Interviewer: The starting design is an antibody Fv directed at a topoisomerase II sequence from Pseudomonadota.

The Fv: VH: QVQLVQSGAEVKKPGASVKVSCKAFGYTFTGYLIHWVRQAPGQGLEWVGWINPDSGVTNYAQKFQGRVTMTRDTSISTAYMELSRLRSDDTAVYYCARQSNGPNALDIWGQGTMVTVSS VL: DIQMTQSPSSVSASVGDRVTIACRASESIVDELNWYQQRPGKAPQLLIYAASTLQSGVPSRFSGSGSGTDFTLTINSLQPEDFATYYCQQVYFLPDTFGGGTKLEIK

The target: MNNKLPIQRIRFRLAIPAEKYLAYYQGNAKDIAVHSEDNRNVRFPASAIRQFLTHDGIFGRFEIQFDENNKLIGVSLID

The two are predicted to dock like this:
Amino acid sequence: MNNKLPIQRIRFRLAIPAEKYLAYYQGNAKDIAVHSEDNRNVRFPASAIRQFLTHDGIFGRFEIQFDENNKLIGVSLID
Amino acid sequence: QVQLVQSGAEVKKPGASVKVSCKAFGYTFTGYLIHWVRQAPGQGLEWVGWINPDSGVTNYAQKFQGRVTMTRDTSISTAYMELSRLRSDDTAVYYCARQSNGPNALDIWGQGTMVTVSS
Amino acid sequence: DIQMTQSPSSVSASVGDRVTIACRASESIVDELNWYQQRPGKAPQLLIYAASTLQSGVPSRFSGSGSGTDFTLTINSLQPEDFATYYCQQVYFLPDTFGGGTKLEIK
């Protein structure tokens, strides 16, 4: 018998130029809001995607994973 | 079998530079940020900066800006930290550590590299 | 830079005791706080991330709580291997910052 709710997986696309991403990170609004492919609104800290930053910015399709308490447990770049 | 293995201890004079290496095993090196954290003898942990091994993008603590350079060689899955214009208060163990994706926790640490700066 | 204040700086305890270690941030970091254990002569190891989530393989006698500015690490029923120094770390603001550490010593 499972003691925990399933992990929530939410997919979305990002196209954030580097200067805009750094402005999030340095500014008063340190969260990023996205609209997912399955029509959900999701907020997460800008710091959660810093590993995907290139000199051009952050681009691609991502999956973010939350546990049963809505705690962020992972972020992956997918196609 | 995931691990980070660092280069050996260094003894330097004030004004010199040191370059510490950190080789990754057992995971996709370019998929995770590498942080550098130092610890002076008997002291706490101090964040130095991170590098994205895929893009080469870096972020340094302001205290080290202008003296630290973080690089990598993806062909050998190795990150480097170079600290220049060394002074005695740079004496510390320097750790590399892998950042987990999402929570930004340092989930894998190297064994540390002792750098001693003495006149 | 965000100041992370740990208290106490050291604590003496016996095997089987319950210990609570505090970490306070100078500004709200929401729940972006990690805890590390460092045994003497060893590299730190991740215990807890996101204030309260145990890293895989960490014994359930460890727990974390708090949000905003005030956080605690609790160790129930201390074991001999738990005598170490514990560090908190915030990862919400740049630069990432560590607390000063709490050394847990055998009584």
């Amino acid at each position: 018998m499972n003691n925990k709710l399933p992990i929530q997986r939410i997919r979305f696309r990002l196209a954030i130029p580097a200067e805009k991403y750094l402005a999030y990170y340095q500014g008063n609004a340190k969260d990023i809001a996205v609209h997912s492919e399955d029509n959900r609104n999701v907020r997460f800290p800008a710091s959660a995607i810093r590993q995907f930053l290139t000199h051009d910015g952050i681009f691609g399709r991502f999956e973010i994973q939350f546990d049963e308490n809505n705690k962020l447990i992972g972020v992956s770049l997918i196609d | 079998q995931v691990q980070l293995v660092q280069s050996g201890a260094e003894v330097k004079k004030p004004g010199a530079s040191v370059k510490v290496s950190c080789k990754a095993f057992g995971y996709t090196f370019t998929g995770y940020l590498i942080h550098w954290v130092r610890q002076a003898p008997g002291q706490g942990l101090e964040w130095v900066g991170w590098i994205n091994p895929d893009s080469g993008v870096t972020n340094y603590a302001q205290k080290f800006q202008g003296r630290v350079t973080m690089t990598r060689d993806t062909s050998i899955s190795t990150a480097y930290m170079e600290l220049s214009r060394l002074r005695s208060d740079d004496t510390a163990v320097y750790y590399c550590a892998r950042q987990s994706n999402g929570p930004n926790a340092l989930d894998i640490w190297g064994q540390g590299t002792m750098v001693t700066v003495s006149s | 830079d965000i100041q992370m204040t740990q208290s106490p700086s050291s604590v003496s305890a016996s095997v089987g005791d319950r210990v609570t270690i505090a970490c306070r941030a100078s500004e709200s970091i929401v729940d972006e706080l990690n805890w590390y254990q460092q045994r003497p002569g060893k590299a730190p190891q991740l215990l807890i991330y996101a204030a309260s989530t145990l890293q895989s393989g960490v014994p359930s006698r460890f727990s974390g709580s708090g949000s905003g500015t005030d956080f605690t690490l609790t160790i129930n029923s201390l074991q001999p291997e738990d005598f170490a120094t514990y560090y908190c770390q915030q990862v919400y603001f740049l630069p990432d910052t560590f607390g000063g550490g709490t050394k847990l010593e055998i009584k």

How does it sit?

Designer: Every structure and effect on binding here is a computed best guess, with nothing measured. Numbering is sequential along each chain. HC and LC mark the antibody's heavy and light chains, and unprefixed residues are the target's.

Target R50 is central: HC L33 and HC W50 lie against it, HC Q99 hydrogen-bonds to it, and LC D96 forms a salt bridge with it. The second heavy-chain loop covers L53 to H55, while the third reaches S47, Q51 and I73. The light chain meets Y25, K30 and K71.

Interviewer: Is predicted binding gained or reduced with HC G56->Y + HC Q99->W + LC E32->W?

Designer: Reduced. HC G56 originally grazes H55, LC E32 grazes P45 and S47, and HC Q99 bonds to R50. Bulky aromatics may crowd these sites, but the mutant cannot be placed reliably, so no single mutation takes the blame.

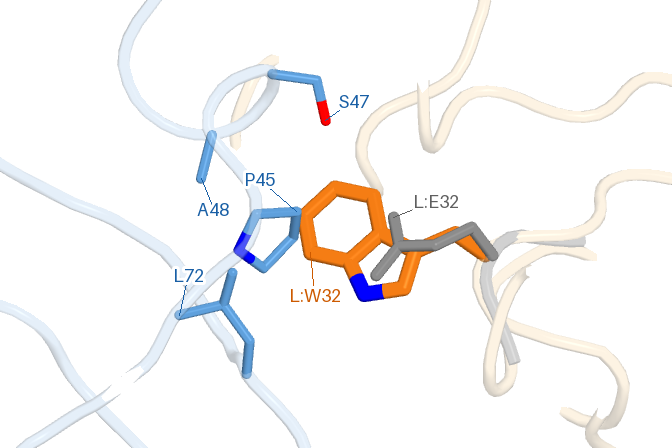
LC E32->W near P45, S47, A48 and L72, with the old side chain gray, the new one orange and target residues blue. Here and below, any dashes link polar atoms that lie close in one sampled model; some don't hold up in repeat predictions, and the text doesn't count them.

Interviewer: True or false: HC S55->L + HC N101->T + HC N104->T makes a weaker predicted binder.

Designer: True, it is predicted to be weaker. The original residues hydrogen-bond to the L53 backbone, Q51 and the S47 backbone, respectively. Leucine lacks serine's hydroxyl and threonine is shorter than asparagine, so those bonds may suffer, though no dependable pose confirms it.

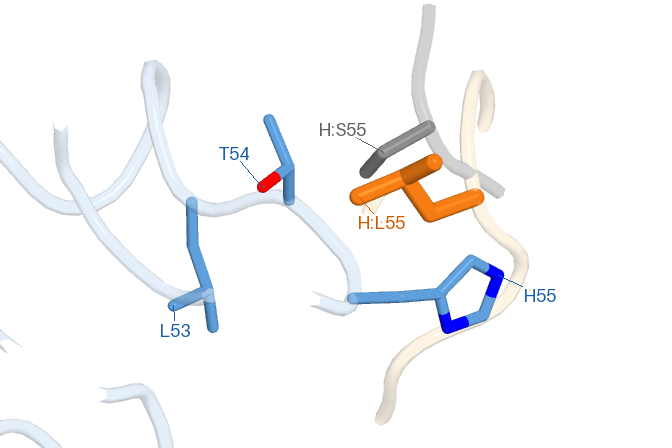
HC S55->L beside target L53, T54 and H55.

Interviewer: Which direction does computed affinity move with HC N101->R + LC E32->K + LC L94->F?

Designer: Downward. This replaces HC N101, which bonds to Q51, and LC L94, which rests on Y25. It also adds positive charge facing a site rich in lysine and arginine. Repulsion is plausible, but the new contacts are uncertain.

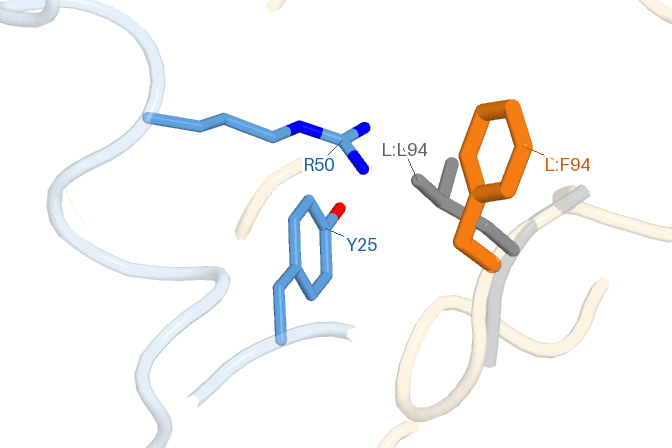
LC L94->F laid onto the earlier design's pose, with target Y25 and R50.

Interviewer: Tighter or looser predicted binding after HC Q99->E?

Designer: Tighter. The hydrogen bond to R50 becomes a salt bridge, and HC N104 gains further contact with S47. Glutamate is nearly glutamine's shape, so it probably complements the arginine's charge without needing more room. This mutant becomes the incumbent, the design that further mutations build on.

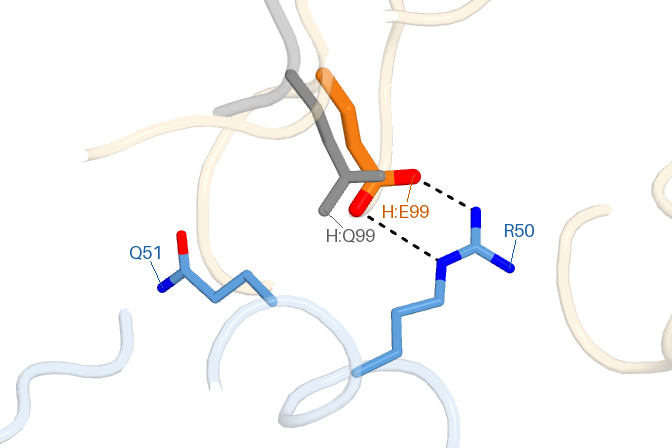
HC Q99->E with target R50 and Q51.

Interviewer: Does modelled binding survive LC F93->W intact?

Designer: No, it weakens. Phenylalanine leans on K30, whereas tryptophan finds no consistent contact with the target. The larger ring may fit poorly beside that lysine.

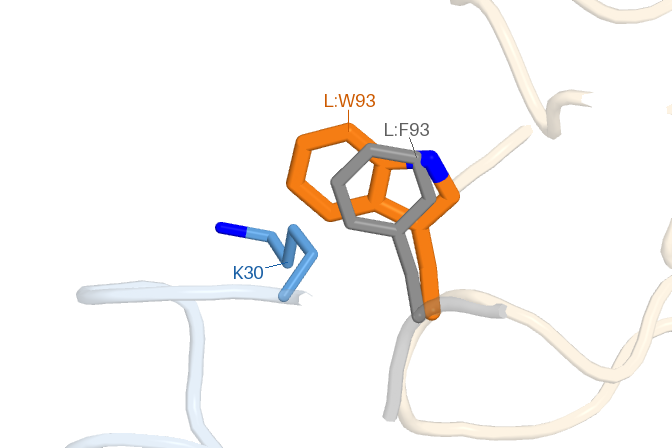
LC F93->W next to target K30.

Interviewer: In the model, does HC V57->Q + HC N101->T + HC N104->T tighten or loosen the complex?

Designer: It loosens it greatly. In the incumbent, HC V57 covers L53, T54 and H55, HC N101 bonds to Q51, and HC N104 engages S47 and R50. Disturbing these together may be too much, though the mutant's placement is too doubtful to show what gives way.

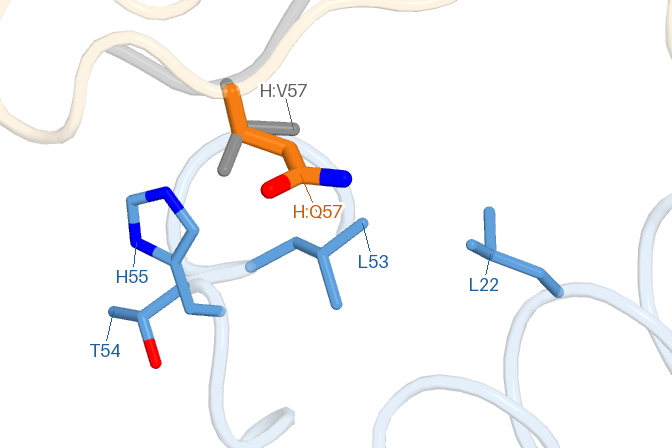
HC V57->Q among target L22, L53, T54 and H55.

Interviewer: Is expected binding gained or reduced with LC Y92->H?

Designer: Sharply reduced. The tyrosine lies against K30 and P45 and hydrogen-bonds to target D31. With histidine, no convincing arrangement emerges. I infer that the shorter side chain cannot span the same partners.

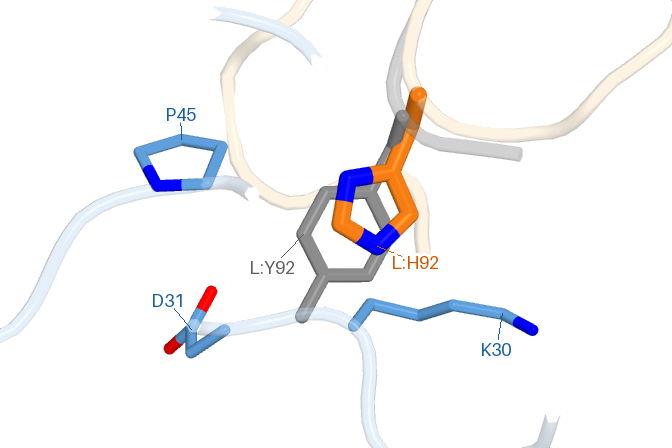
LC Y92->H with target K30, D31 and P45.

Interviewer: True or false: HC G102->L + LC Y92->T + LC F93->K weakens computed binding.

Designer: True. HC L102 settles against A48, L72, G74 and V75, which glycine only skims. But LC T92 gives up the tyrosine's contacts, and LC K93 meets Q26 instead of K30. Elsewhere, LC E32 gains a bond to S47, LC V91 loses its own, and HC P103 leaves I73. The losses apparently outweigh the gains.

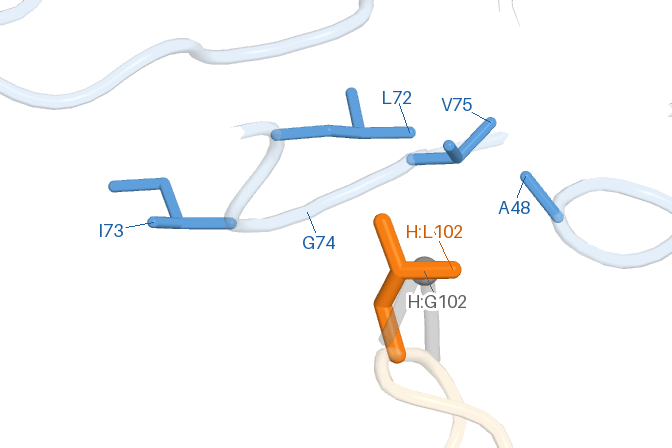
HC G102->L near target A48 and L72 to V75.

Interviewer: Which way does predicted affinity move with LC S52->D + LC L94->W + LC P95->G?

Designer: Upward. LC S52 hardly reaches K71 in the incumbent, but aspartate forms a salt bridge with it. LC W94 extends leucine's contact with Y25 to Q26, and HC W50 now engages Y25 too. LC position 95 has no lasting target contact either way, though glycine may let the loop adjust. HC N101 lets go of Q51, and HC P103 of I73. The credit cannot be divided, and all three mutations enter the incumbent.

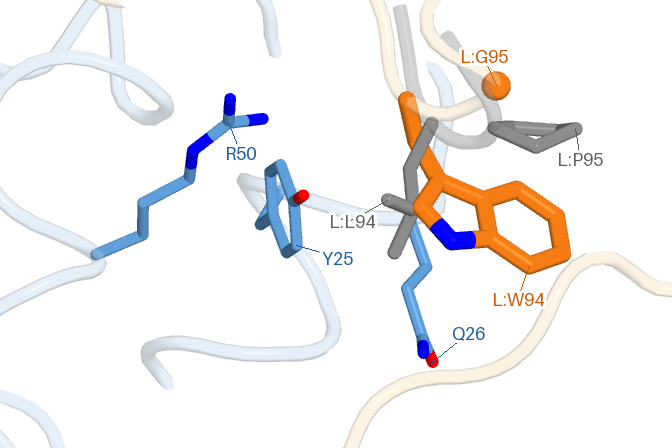
LC L94->W + LC P95->G with target Y25, Q26 and R50.

Interviewer: Tighter or looser in the prediction after HC S55->F + HC G102->L + LC W94->M?

Designer: Much looser. HC F55 stays on T54 but trades serine's bond to the L53 backbone for a backbone bond with H55. LC M94 keeps Y25 and drops Q26. HC L102 lies along L72 to V75, while HC N104 loses the S47 backbone and R50. Leucine may displace its loop, but that effect is not isolated.

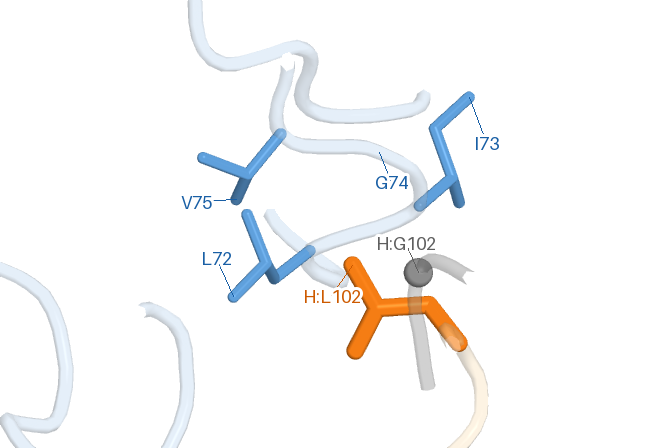
HC G102->L alongside target L72, I73, G74 and V75.

Interviewer: Does predicted binding come through LC Y92->I intact?

Designer: No, it weakens severely. Isoleucine merely brushes Y25 and S47, losing the packing against K30 and P45, the bond to target D31 and the backbone bond with S47. Together with the histidine result, this suggests the site needs tyrosine's combination of ring, reach and hydroxyl.

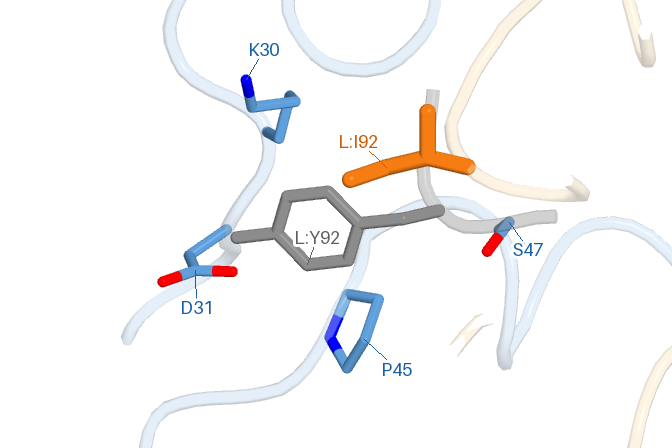
LC Y92->I with target K30, D31, P45 and S47.

Interviewer: Does HC L33->D tighten or loosen the modelled complex?

Designer: It loosens it greatly. Leucine sits against R50 and Q51, and the aspartate mutant has no trustworthy pose. An acid near arginine sounds attractive, but R50 already pairs with HC E99 and LC D96. Another acid probably sacrifices packing while crowding like charges.

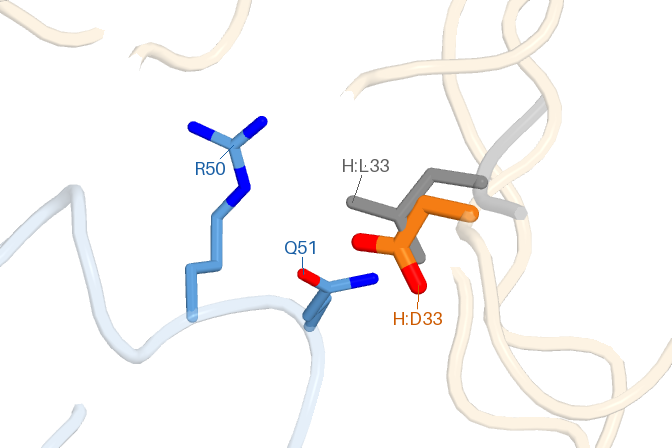
HC L33->D beside target R50 and Q51.

Interviewer: Is computed binding gained or reduced with HC N59->Y?

Designer: Reduced. Asparagine rests on Y25 and bonds to Q26, while tyrosine scarcely meets either. HC W50 also loses Y25, and HC N104 loses R50, although contacts with Q51 and I73 return. The ring seems too bulky for this spot.

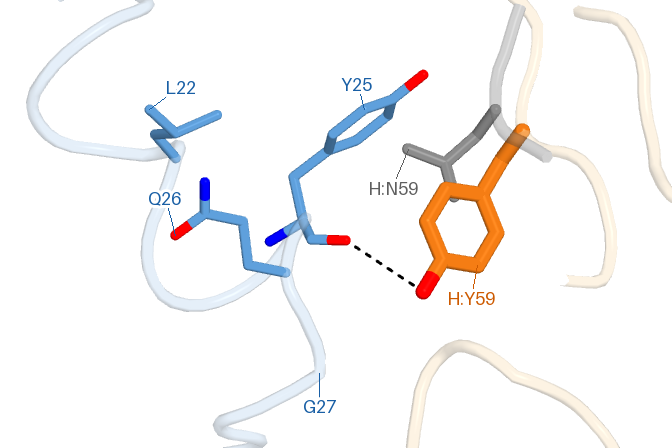
HC N59->Y near target L22, Y25, Q26 and G27.

Interviewer: True or false: LC F93->H makes a weaker predicted binder.

Designer: False, it is predicted to be stronger. Histidine keeps phenylalanine's contact with K30 and adds hydrogen bonds to the backbone of Y25 and G27. A compact polar ring appears to fit where the larger tryptophan does not. This becomes the incumbent.

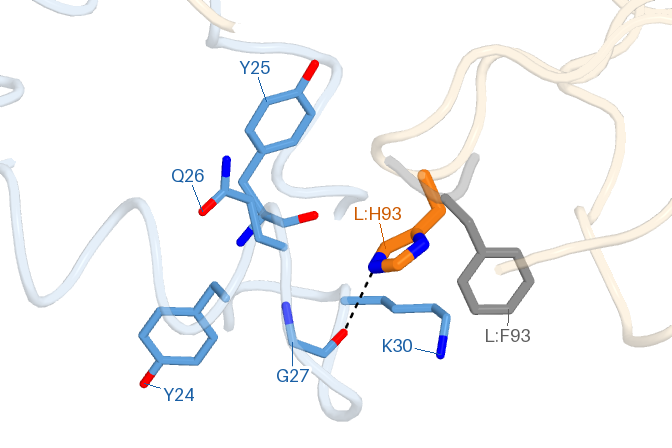
LC F93->H with target Y24 to G27 and K30.

Interviewer: Which direction does expected affinity take with HC V57->H + LC Y92->H + LC H93->Q?

Designer: Steeply downward. The replaced residues hold L53 to H55, the patch around K30 and target D31, and the Y25 and G27 backbone. The new contacts are unresolved. LC Y92->H is very costly alone and may account for much of the drop.

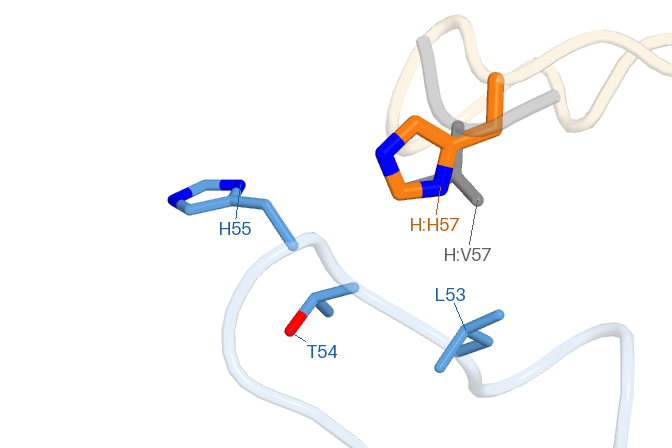
HC V57->H beside target L53, T54 and H55.

Interviewer: Which design is best overall?

Designer: The incumbent carrying HC Q99->E + LC S52->D + LC F93->H + LC L94->W + LC P95->G. Its predicted binding is far better than the starting design's, and its interface is modelled with confidence.

Its sequence: VH: QVQLVQSGAEVKKPGASVKVSCKAFGYTFTGYLIHWVRQAPGQGLEWVGWINPDSGVTNYAQKFQGRVTMTRDTSISTAYMELSRLRSDDTAVYYCARESNGPNALDIWGQGTMVTVSS VL: DIQMTQSPSSVSASVGDRVTIACRASESIVDELNWYQQRPGKAPQLLIYAADTLQSGVPSRFSGSGSGTDFTLTINSLQPEDFATYYCQQVYHWGDTFGGGTKLEIK

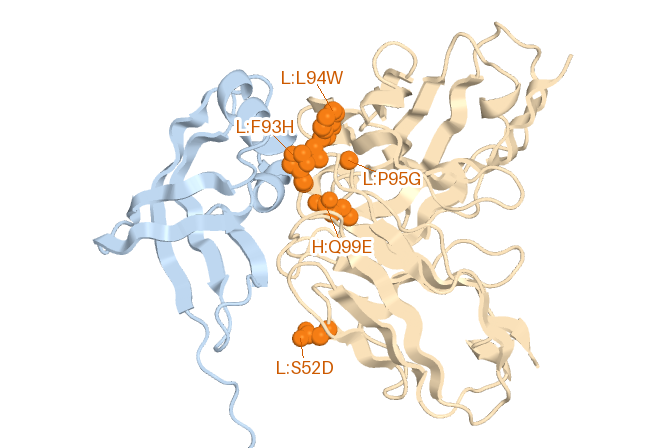
The whole final complex, with the target pale blue, the binder pale orange and side chains that differ from the start as orange spheres.

Interviewer: What does this target want from a binder?

Designer: The predictions favor acids placed to meet its basic residues: HC E99 and LC D96 at R50, LC D52 at K71, and LC E27 at K30. They also favor nonpolar packing around R50, from HC L33 and HC W50, while HC V57 covers L53 to H55.

The third light-chain loop does best with particular rings: tyrosine at LC 92, histidine at LC 93 and, on shared evidence, tryptophan at LC 94. Small polar side chains suit HC 59 beside Y25 and, less certainly, HC 104 beside S47.

The predictions argue against replacing LC Y92, putting an acid at HC 33, or enlarging LC 93 or HC 59. Added positive charge and leucine at HC 102 also look unhelpful, though both appear only alongside other mutations.